# Substitutions in a nanobody against a sigma-70 region 4 protein

The target is an RNA polymerase sigma-70 region 4 domain-containing protein from Clostridium beijerinckii: MDYKDIFEQTKKDLKEFKTIIARLKTSKLTLEKDIFLSDEERNLLERKIKSDEIKLEKIKAALEFLDDTNLKIITSIFFERVTNKDMAAQLNVSKEFINRHKRESTERIADIMYGHLVGSNLNSSYLQD

The starting binder is a nanobody of 119 residues: EVQLVESGGGLVQPGGSLRLSCAASGFTFSDYYMSWVRQAPGKGLEWIGRITNFEILKYNPSLQSLVTISRDNSKNTLYLQMNSLRAEDTATYYCARNSERGPSYLDYWGQGTTVTVSS

The two are predicted to dock like this:
Amino acid sequence: MDYKDIFEQTKKDLKEFKTIIARLKTSKLTLEKDIFLSDEERNLLERKIKSDEIKLEKIKAALEFLDDTNLKIITSIFFERVTNKDMAAQLNVSKEFINRHKRESTERIADIMYGHLVGSNLNSSYLQD
Amino acid sequence: EVQLVESGGGLVQPGGSLRLSCAASGFTFSDYYMSWVRQAPGKGLEWIGRITNFEILKYNPSLQSLVTISRDNSKNTLYLQMNSLRAEDTATYYCARNSERGPSYLDYWGQGTTVTVSS
């Protein structure tokens, strides 16, 4: 596991943030409303819900360390799919400013979320659970 | 018209807890960052914290152990949970909306709700 691995995983996590929220909502409705779930299906769903909740809380905790400008850049680009050009226009800064702040903020988030795994024997498939 | 209405203030004993609510209307609540601010009698404004539309939190470090900000976007409501209250937490508590132009700027404010901590 190296910094490239955790950086790419962090970008994936950020891009999936809203999908994870939607999946949590549907998973919780299924657990509550579906009277036909077997015990095995219920247990698997409960584990997935916990995994998704932990992922979201880790992302939110890492984002708390960003200042408001960098937080706006990260959430607009990754959660709202705003282009670098449009973000630069909204903040009245250069695209180079946006690219630099996006990269540096993503590196900080990656270090907070996954820095403890750098140098481990674990491969990137471990991060997807 | 943007409206923010705080509620839940009142008299509480030292060490007690209180939950404030802020009902929002006149704008798309789930698109905005929201803040809590307080003002003790005869003092200036003290920022408590803010919560983004994705529930990402930032607190005044001096208050972080005493407060929890939350929101329910389906109810257009912002919350402030306060614990272990002290006499110095006596203040008027304001709900405020963060501006789209700069997330550090507060463009609309409620009238406030008064919290009194007294033995």

The site is mostly helical and mixes charged with hydrophobic residues. The binder initially meets it mainly through CDR2, its second complementarity-determining region. Binder Phe54 lies against target Phe17, Lys18, Phe79 and Glu80, and binder Ile56 against target Leu63, Glu64 and Leu71. Binder Glu55 pairs with target Lys60. Target Asp68 forms salt bridges with binder Arg50 and Lys58 and also touches Pro103 of CDR3.

Numbering runs sequentially along each chain and follows no antibody scheme. Each step alters the reference, meaning the best binder design so far. All structures and effects on binding here are computed, and none has been checked by experiment.

1. Binder Phe54 to Ile replaces the ring that rests on target Phe17, Lys18, Phe79 and Glu80. The substitution is predicted to destabilize the complex greatly and is dropped. The variant has no reliable modeled placement, so its contacts are unknown. A shorter, branched side chain probably cannot cover the two target phenylalanines as a flat ring does.

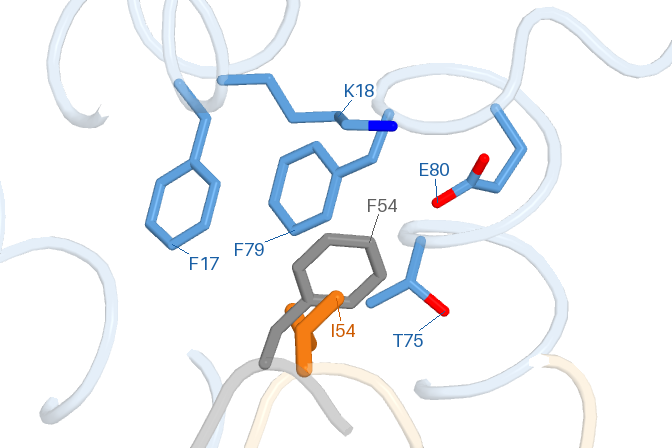
Binder Phe54 to Ile, with the old side chain in gray, the new one in orange, and target Phe17, Lys18, Thr75, Phe79 and Glu80 in blue. Here and below, any dashes link polar atoms that lie close in one sampled model; some don't hold up in repeat predictions, and the text doesn't count them.

2. Binder Leu57 to Asn puts an amide in place of a hydrophobic side chain that only grazes target Glu64. Predicted binding is about the same, and Leu57 stays. Asparagine makes equally marginal contact, which suggests that this position contributes little to the interface.

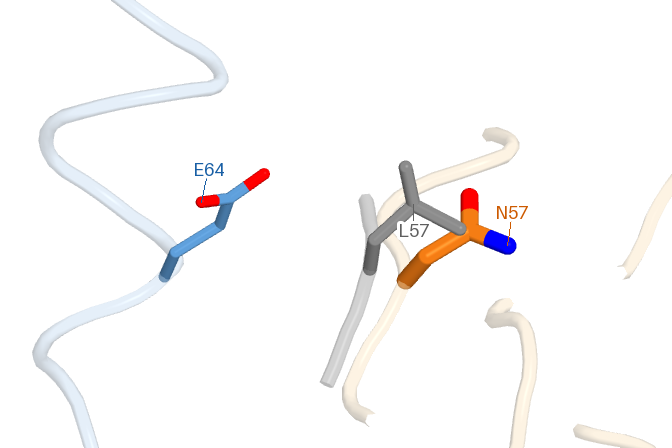
Binder Leu57 to Asn, beside target Glu64.

3. Binder Glu100 to Gln and Gly102 to Gln alter two CDR3 residues that have no lasting contact with the target. The variant is expected to be a stronger binder and becomes the reference. Gln100 hydrogen-bonds to target Lys72, while Gln102 finds no steady partner. Binder Tyr33 gains a hydrogen bond to the backbone of that lysine, binder Pro103 now packs against it, and binder Thr52 meets target Leu71. The loops may be settling more closely onto the helix, but neither substitution can be credited alone.

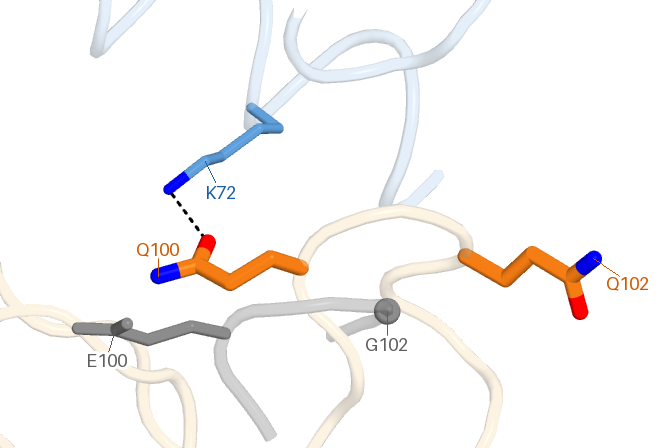
Binder Glu100 to Gln and Gly102 to Gln, with target Lys72.

4. Binder Arg101 to Ser shortens a side chain that brushes target Ala89, Gln90, Leu91 and Asn92. This is predicted to stabilize the complex and is carried forward. Serine only skims target Gln90 and Leu91, so the contacts do not explain the gain. Perhaps it is costly to confine a long, charged side chain where it has no acidic partner.

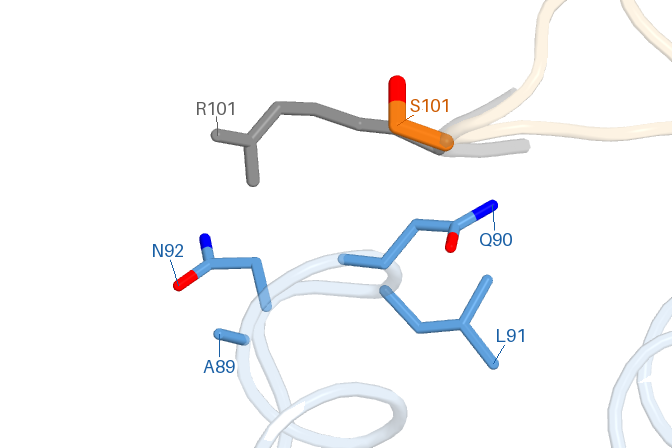
Binder Arg101 to Ser, near target Ala89, Gln90, Leu91 and Asn92.

5. Binder Ser104 to Lys places a positive charge where serine hydrogen-bonds to target Asp68. A weaker binder is expected, so Ser104 remains. Despite the opposite charges, lysine hardly touches the aspartate, and binder Pro103 loses its packing there too. The geometry seems to suit a short hydrogen-bond donor.

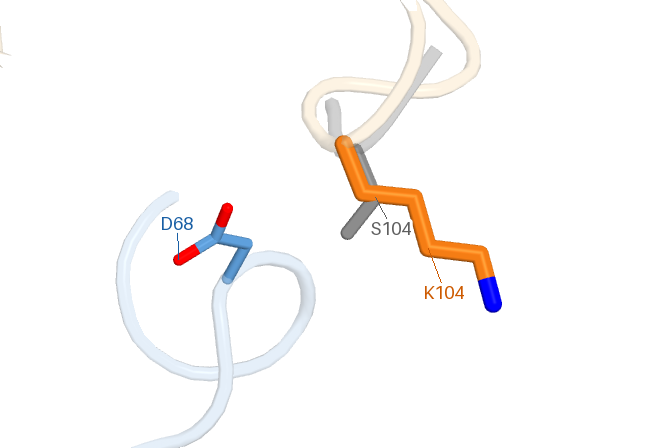
Binder Ser104 to Lys, beside target Asp68.

6. Binder Phe54 to Met substitutes a flexible chain for the ring, which now touches target Thr75 as well as Phe17, Lys18, Phe79 and Glu80. The variant is expected to be a much weaker binder and is set aside. Methionine still reaches target Phe17, Lys18 and Phe79 but misses Thr75 and Glu80. Hydrophobic character is apparently not enough without the breadth and rigidity of the ring.

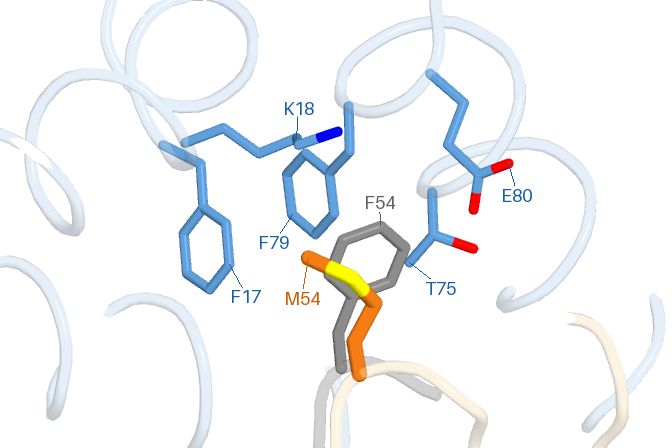
Binder Phe54 to Met, among target Phe17, Lys18, Thr75, Phe79 and Glu80.

7. Binder Phe54 to Ser presents a small polar group to the same five target residues. The change is predicted to destabilize the complex severely, and Phe54 is retained. No trustworthy bound arrangement emerges. Removing so much nonpolar surface probably deprives the binder of an anchor.

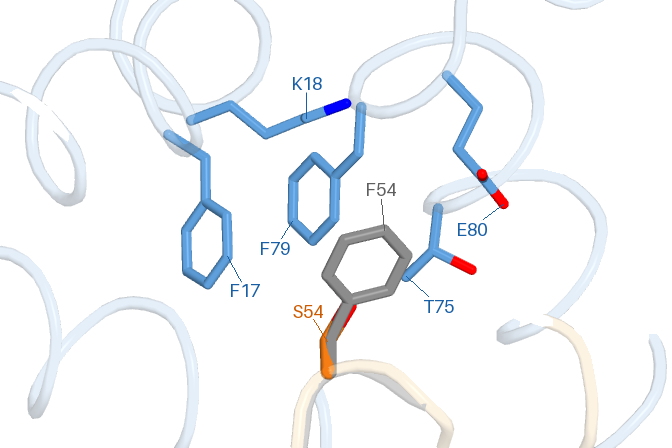
Binder Phe54 to Ser, overlaid on the reference's pose, with target Phe17, Lys18, Thr75, Phe79 and Glu80.

8. Binder Phe54 to Tyr adds a hydroxyl to the ring on that patch, while Ser104 to Thr adds a methyl to the residue that hydrogen-bonds to target Asp68. Together they are predicted to destabilize the complex, and neither is kept. Tyr54 hydrogen-bonds to target Glu80 but no longer packs against it or Thr75. Thr104 touches target Asp68 without the hydrogen bond, and binder Tyr33 loses its packing on target Lys72. Either added group could be disturbing a close fit, and this step cannot separate them.

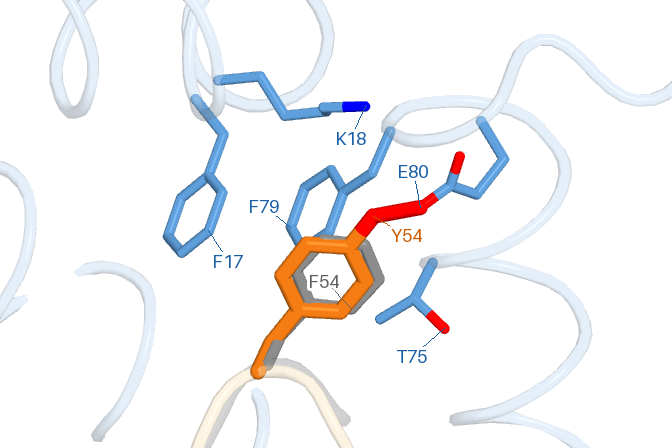
Binder Phe54 to Tyr, with target Phe17, Lys18, Thr75, Phe79 and Glu80.

9. Binder Tyr33 to Trp enlarges a CDR1 residue that lies against target Lys72 and hydrogen-bonds to its backbone. The result is expected to be a stronger binder and becomes the reference. Tryptophan gives up that bond but spans target Asp68, Leu71 and Lys72. Binder Gln100 gains a backbone hydrogen bond to target Gln90, while binder Thr52 loses contact with target Leu71. The wider ring likely repays these losses by covering the leucine and the carbon portions of its charged neighbors.

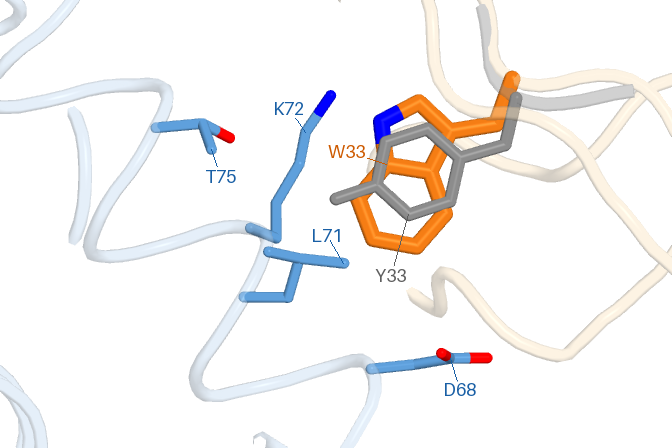
Binder Tyr33 to Trp, with target Asp68, Leu71, Lys72 and Thr75.

10. With Trp33 in place, binder Phe54 to Met again replaces the ring touching target Phe17, Lys18, Thr75, Phe79 and Glu80. It is predicted to destabilize the complex, though less sharply than in step 6, and is not adopted. The contacts with target Thr75 and Glu80 disappear as before. Binder Trp33 may cushion the loss, but methionine still appears to cover too little of the patch.

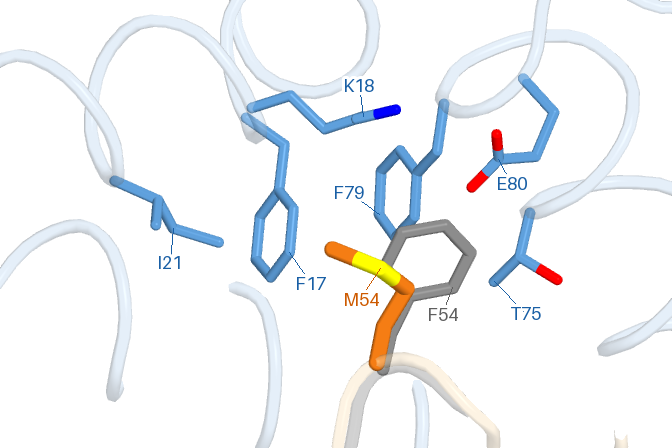
Binder Phe54 to Met, with target Phe17, Lys18, Ile21, Thr75, Phe79 and Glu80.

11. Binder Ser101 to Gln lengthens a residue in faint contact with target Gln90, Leu91 and Asn92. The predicted stability hardly moves, and Ser101 stays. Glutamine merely grazes target Gln90 and Leu91. Since two neutral residues of different lengths fare alike, the original arginine may have been hampered by its charge or its still greater size.

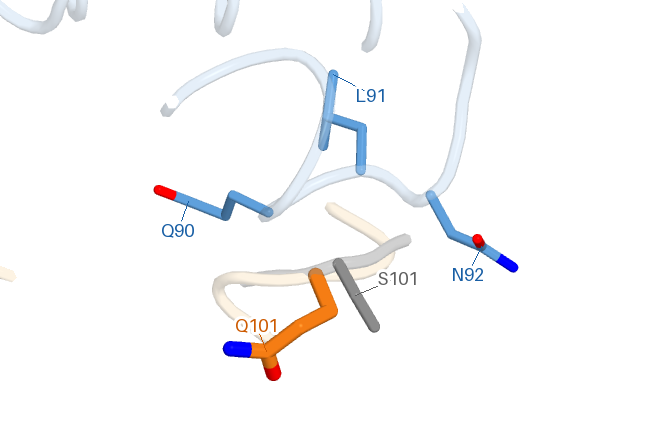
Binder Ser101 to Gln, near target Gln90, Leu91 and Asn92.

12. Binder Trp33 to Asn and Arg50 to Lys change both the ring lying across target Asp68, Leu71 and Lys72 and a salt-bridge partner of that aspartate. A far weaker binder is expected, and both are discarded. Lys50 preserves the salt bridge, but Asn33 makes no persistent contact. Binder Gln100 loses its bond to target Lys72, although binder Lys58 gains one to the backbone of target Leu66. Lost ring packing is a plausible cause, but a cost from Lys50 cannot be excluded.

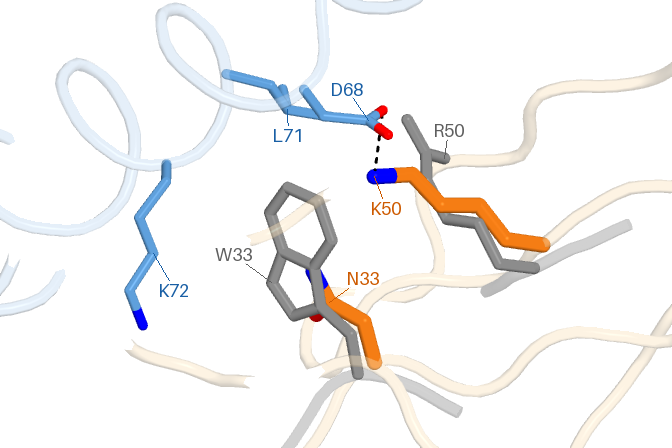
Binder Trp33 to Asn and Arg50 to Lys, with target Asp68, Leu71 and Lys72.

13. Binder Gln100 to Ser trims a residue that has a hydrogen bond to target Lys72 and a backbone hydrogen bond to target Gln90. The variant is expected to bind about as well, leaving the reference unchanged. Serine keeps only the backbone bond, so the link to the lysine seems to add little. Hydrogen bonds that compete with water often bring little net benefit.

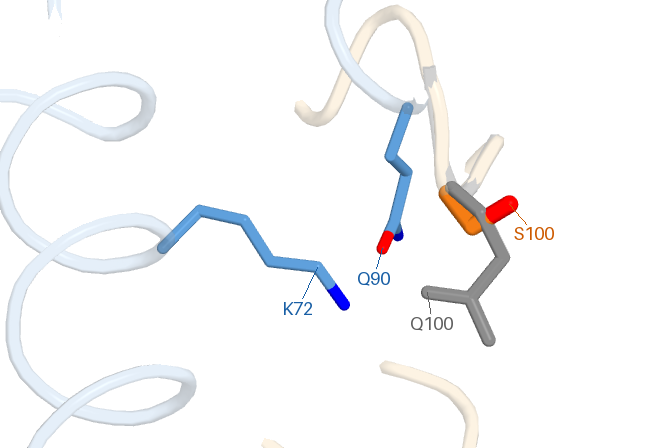
Binder Gln100 to Ser, with target Lys72 and Gln90.

14. Binder Pro103 to Lys exchanges a rigid residue nestled against target Asp68 and Lys72 for a flexible, charged one. This is predicted to destabilize the complex, so Pro103 is kept. Lys103 finds no steady partner, and binder Gln100 loses both its hydrogen bonds to the target. Because proline restricts the backbone, it probably holds CDR3 in shape as well as supplying contacts of its own.

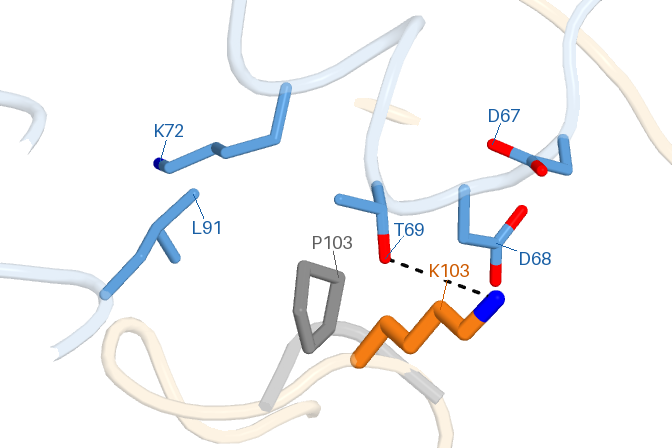
Binder Pro103 to Lys, with target Asp67, Asp68, Thr69, Lys72 and Leu91.

15. Binder Trp33 to Pro puts a small aliphatic ring where the indole covers target Asp68, Leu71 and Lys72. The variant is expected to be a much weaker binder and goes no further. Proline does not stay in touch with the target, and binder Gln100 loses its backbone bond to target Gln90. A new contact between binder Ile56 and target Lys60 does not compensate. The missing aromatic surface is the likely reason, though proline may also distort the backbone.

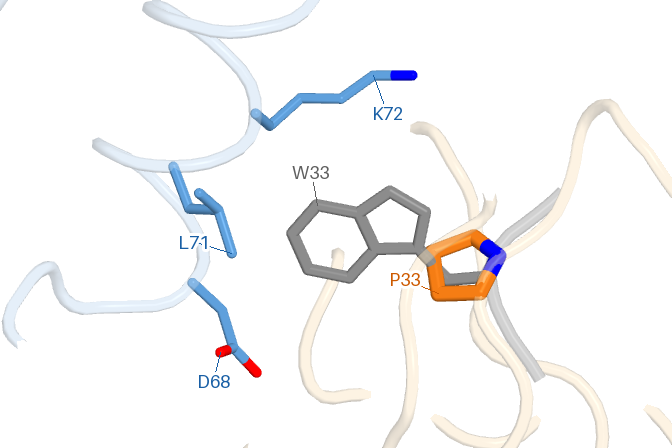
Binder Trp33 to Pro, with target Asp68, Leu71 and Lys72.

16. Binder Gln100 to His introduces an imidazole at the position hydrogen-bonded to target Lys72 and Gln90. No appreciable change in binding is predicted, and Gln100 remains. Histidine preserves both bonds. Glutamine, serine and histidine all keep the backbone bond, which may explain why the side chain can vary.

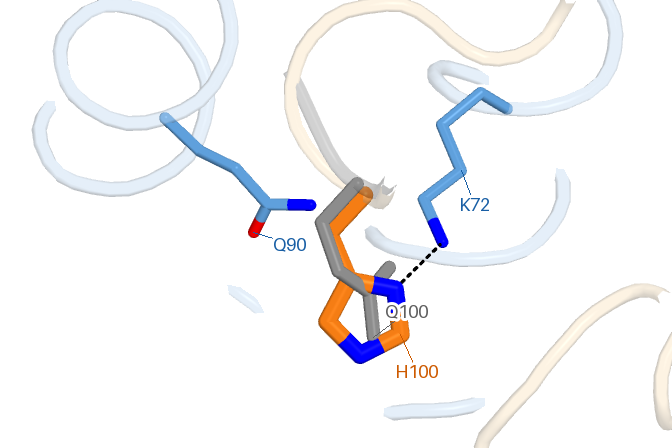
Binder Gln100 to His, with target Lys72 and Gln90.

17. Binder Ser104 to Arg offers target Asp68 a guanidinium group in place of its hydrogen bond with serine. The substitution is predicted to destabilize the complex and is left out. Arginine lies against the aspartate without forming a salt bridge. Like lysine in step 5, it is probably too long to aim its charge at so close a partner.

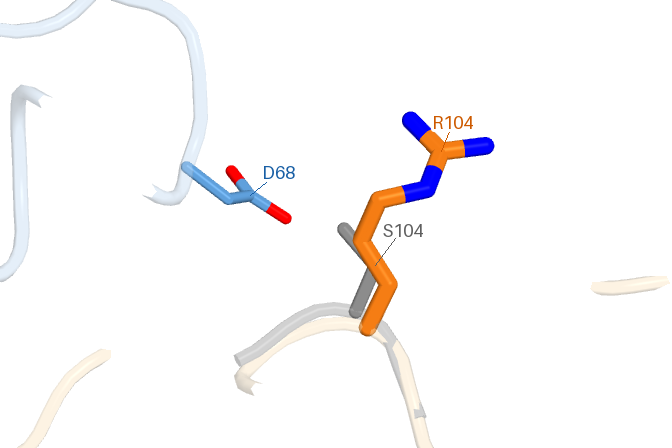
Binder Ser104 to Arg, beside target Asp68.

18. Binder Asn53 to Arg adds a positive charge at a position that lightly touches target Glu80. This variant is expected to be a weaker binder, and Asn53 stays. Arginine packs against the glutamate and forms a salt bridge, while binder Asp31 no longer holds its negative charge close to it. These changes look favorable and do not explain the result. The cost of immobilizing arginine and stripping away its water may outweigh them.

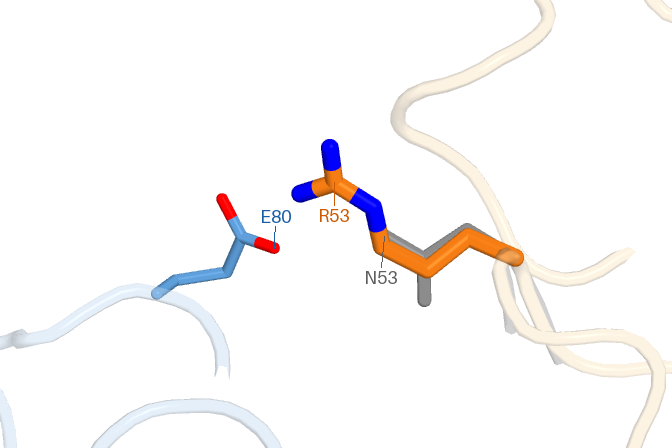
Binder Asn53 to Arg, beside target Glu80.

The best design overall is the reference from step 9, carrying Tyr33 to Trp, Glu100 to Gln, Arg101 to Ser and Gly102 to Gln. It is expected to be a much stronger binder than the start, and its interface is modeled with confidence.

Its sequence is: EVQLVESGGGLVQPGGSLRLSCAASGFTFSDYWMSWVRQAPGKGLEWIGRITNFEILKYNPSLQSLVTISRDNSKNTLYLQMNSLRAEDTATYYCARNSQSQPSYLDYWGQGTTVTVSS

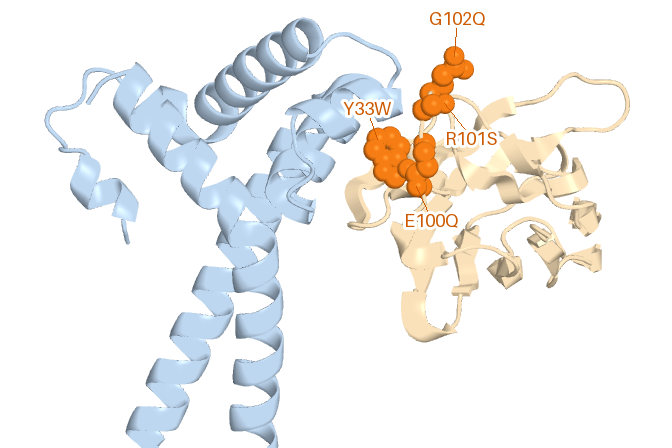
The final complex, with the target in pale blue, the binder in pale orange and the side chains that differ from the start as orange spheres.

Against this target, the predictions favor two aromatic anchors on the binder. Phe54 covers the patch around target Phe17 and Phe79, and Trp33 spans target Asp68, Leu71 and Lys72. They also favor compact residues near target Asp68: a rigid proline at binder position 103 and a hydrogen-bonding serine at 104. Binder Arg50 supplies a salt bridge to that aspartate, and binder Ile56 packs against target Leu63 and Leu71, though neither is varied alone. Binder position 100 accepts glutamine, serine or histidine, and 101 does better with a neutral polar residue than with arginine.

The predictions argue against nonaromatic replacements at either anchor, and against long, positive side chains at binder positions 53, 103 and 104. A nearby target acid is not reason enough to add a positive charge, since close fit appears to matter more on this surface.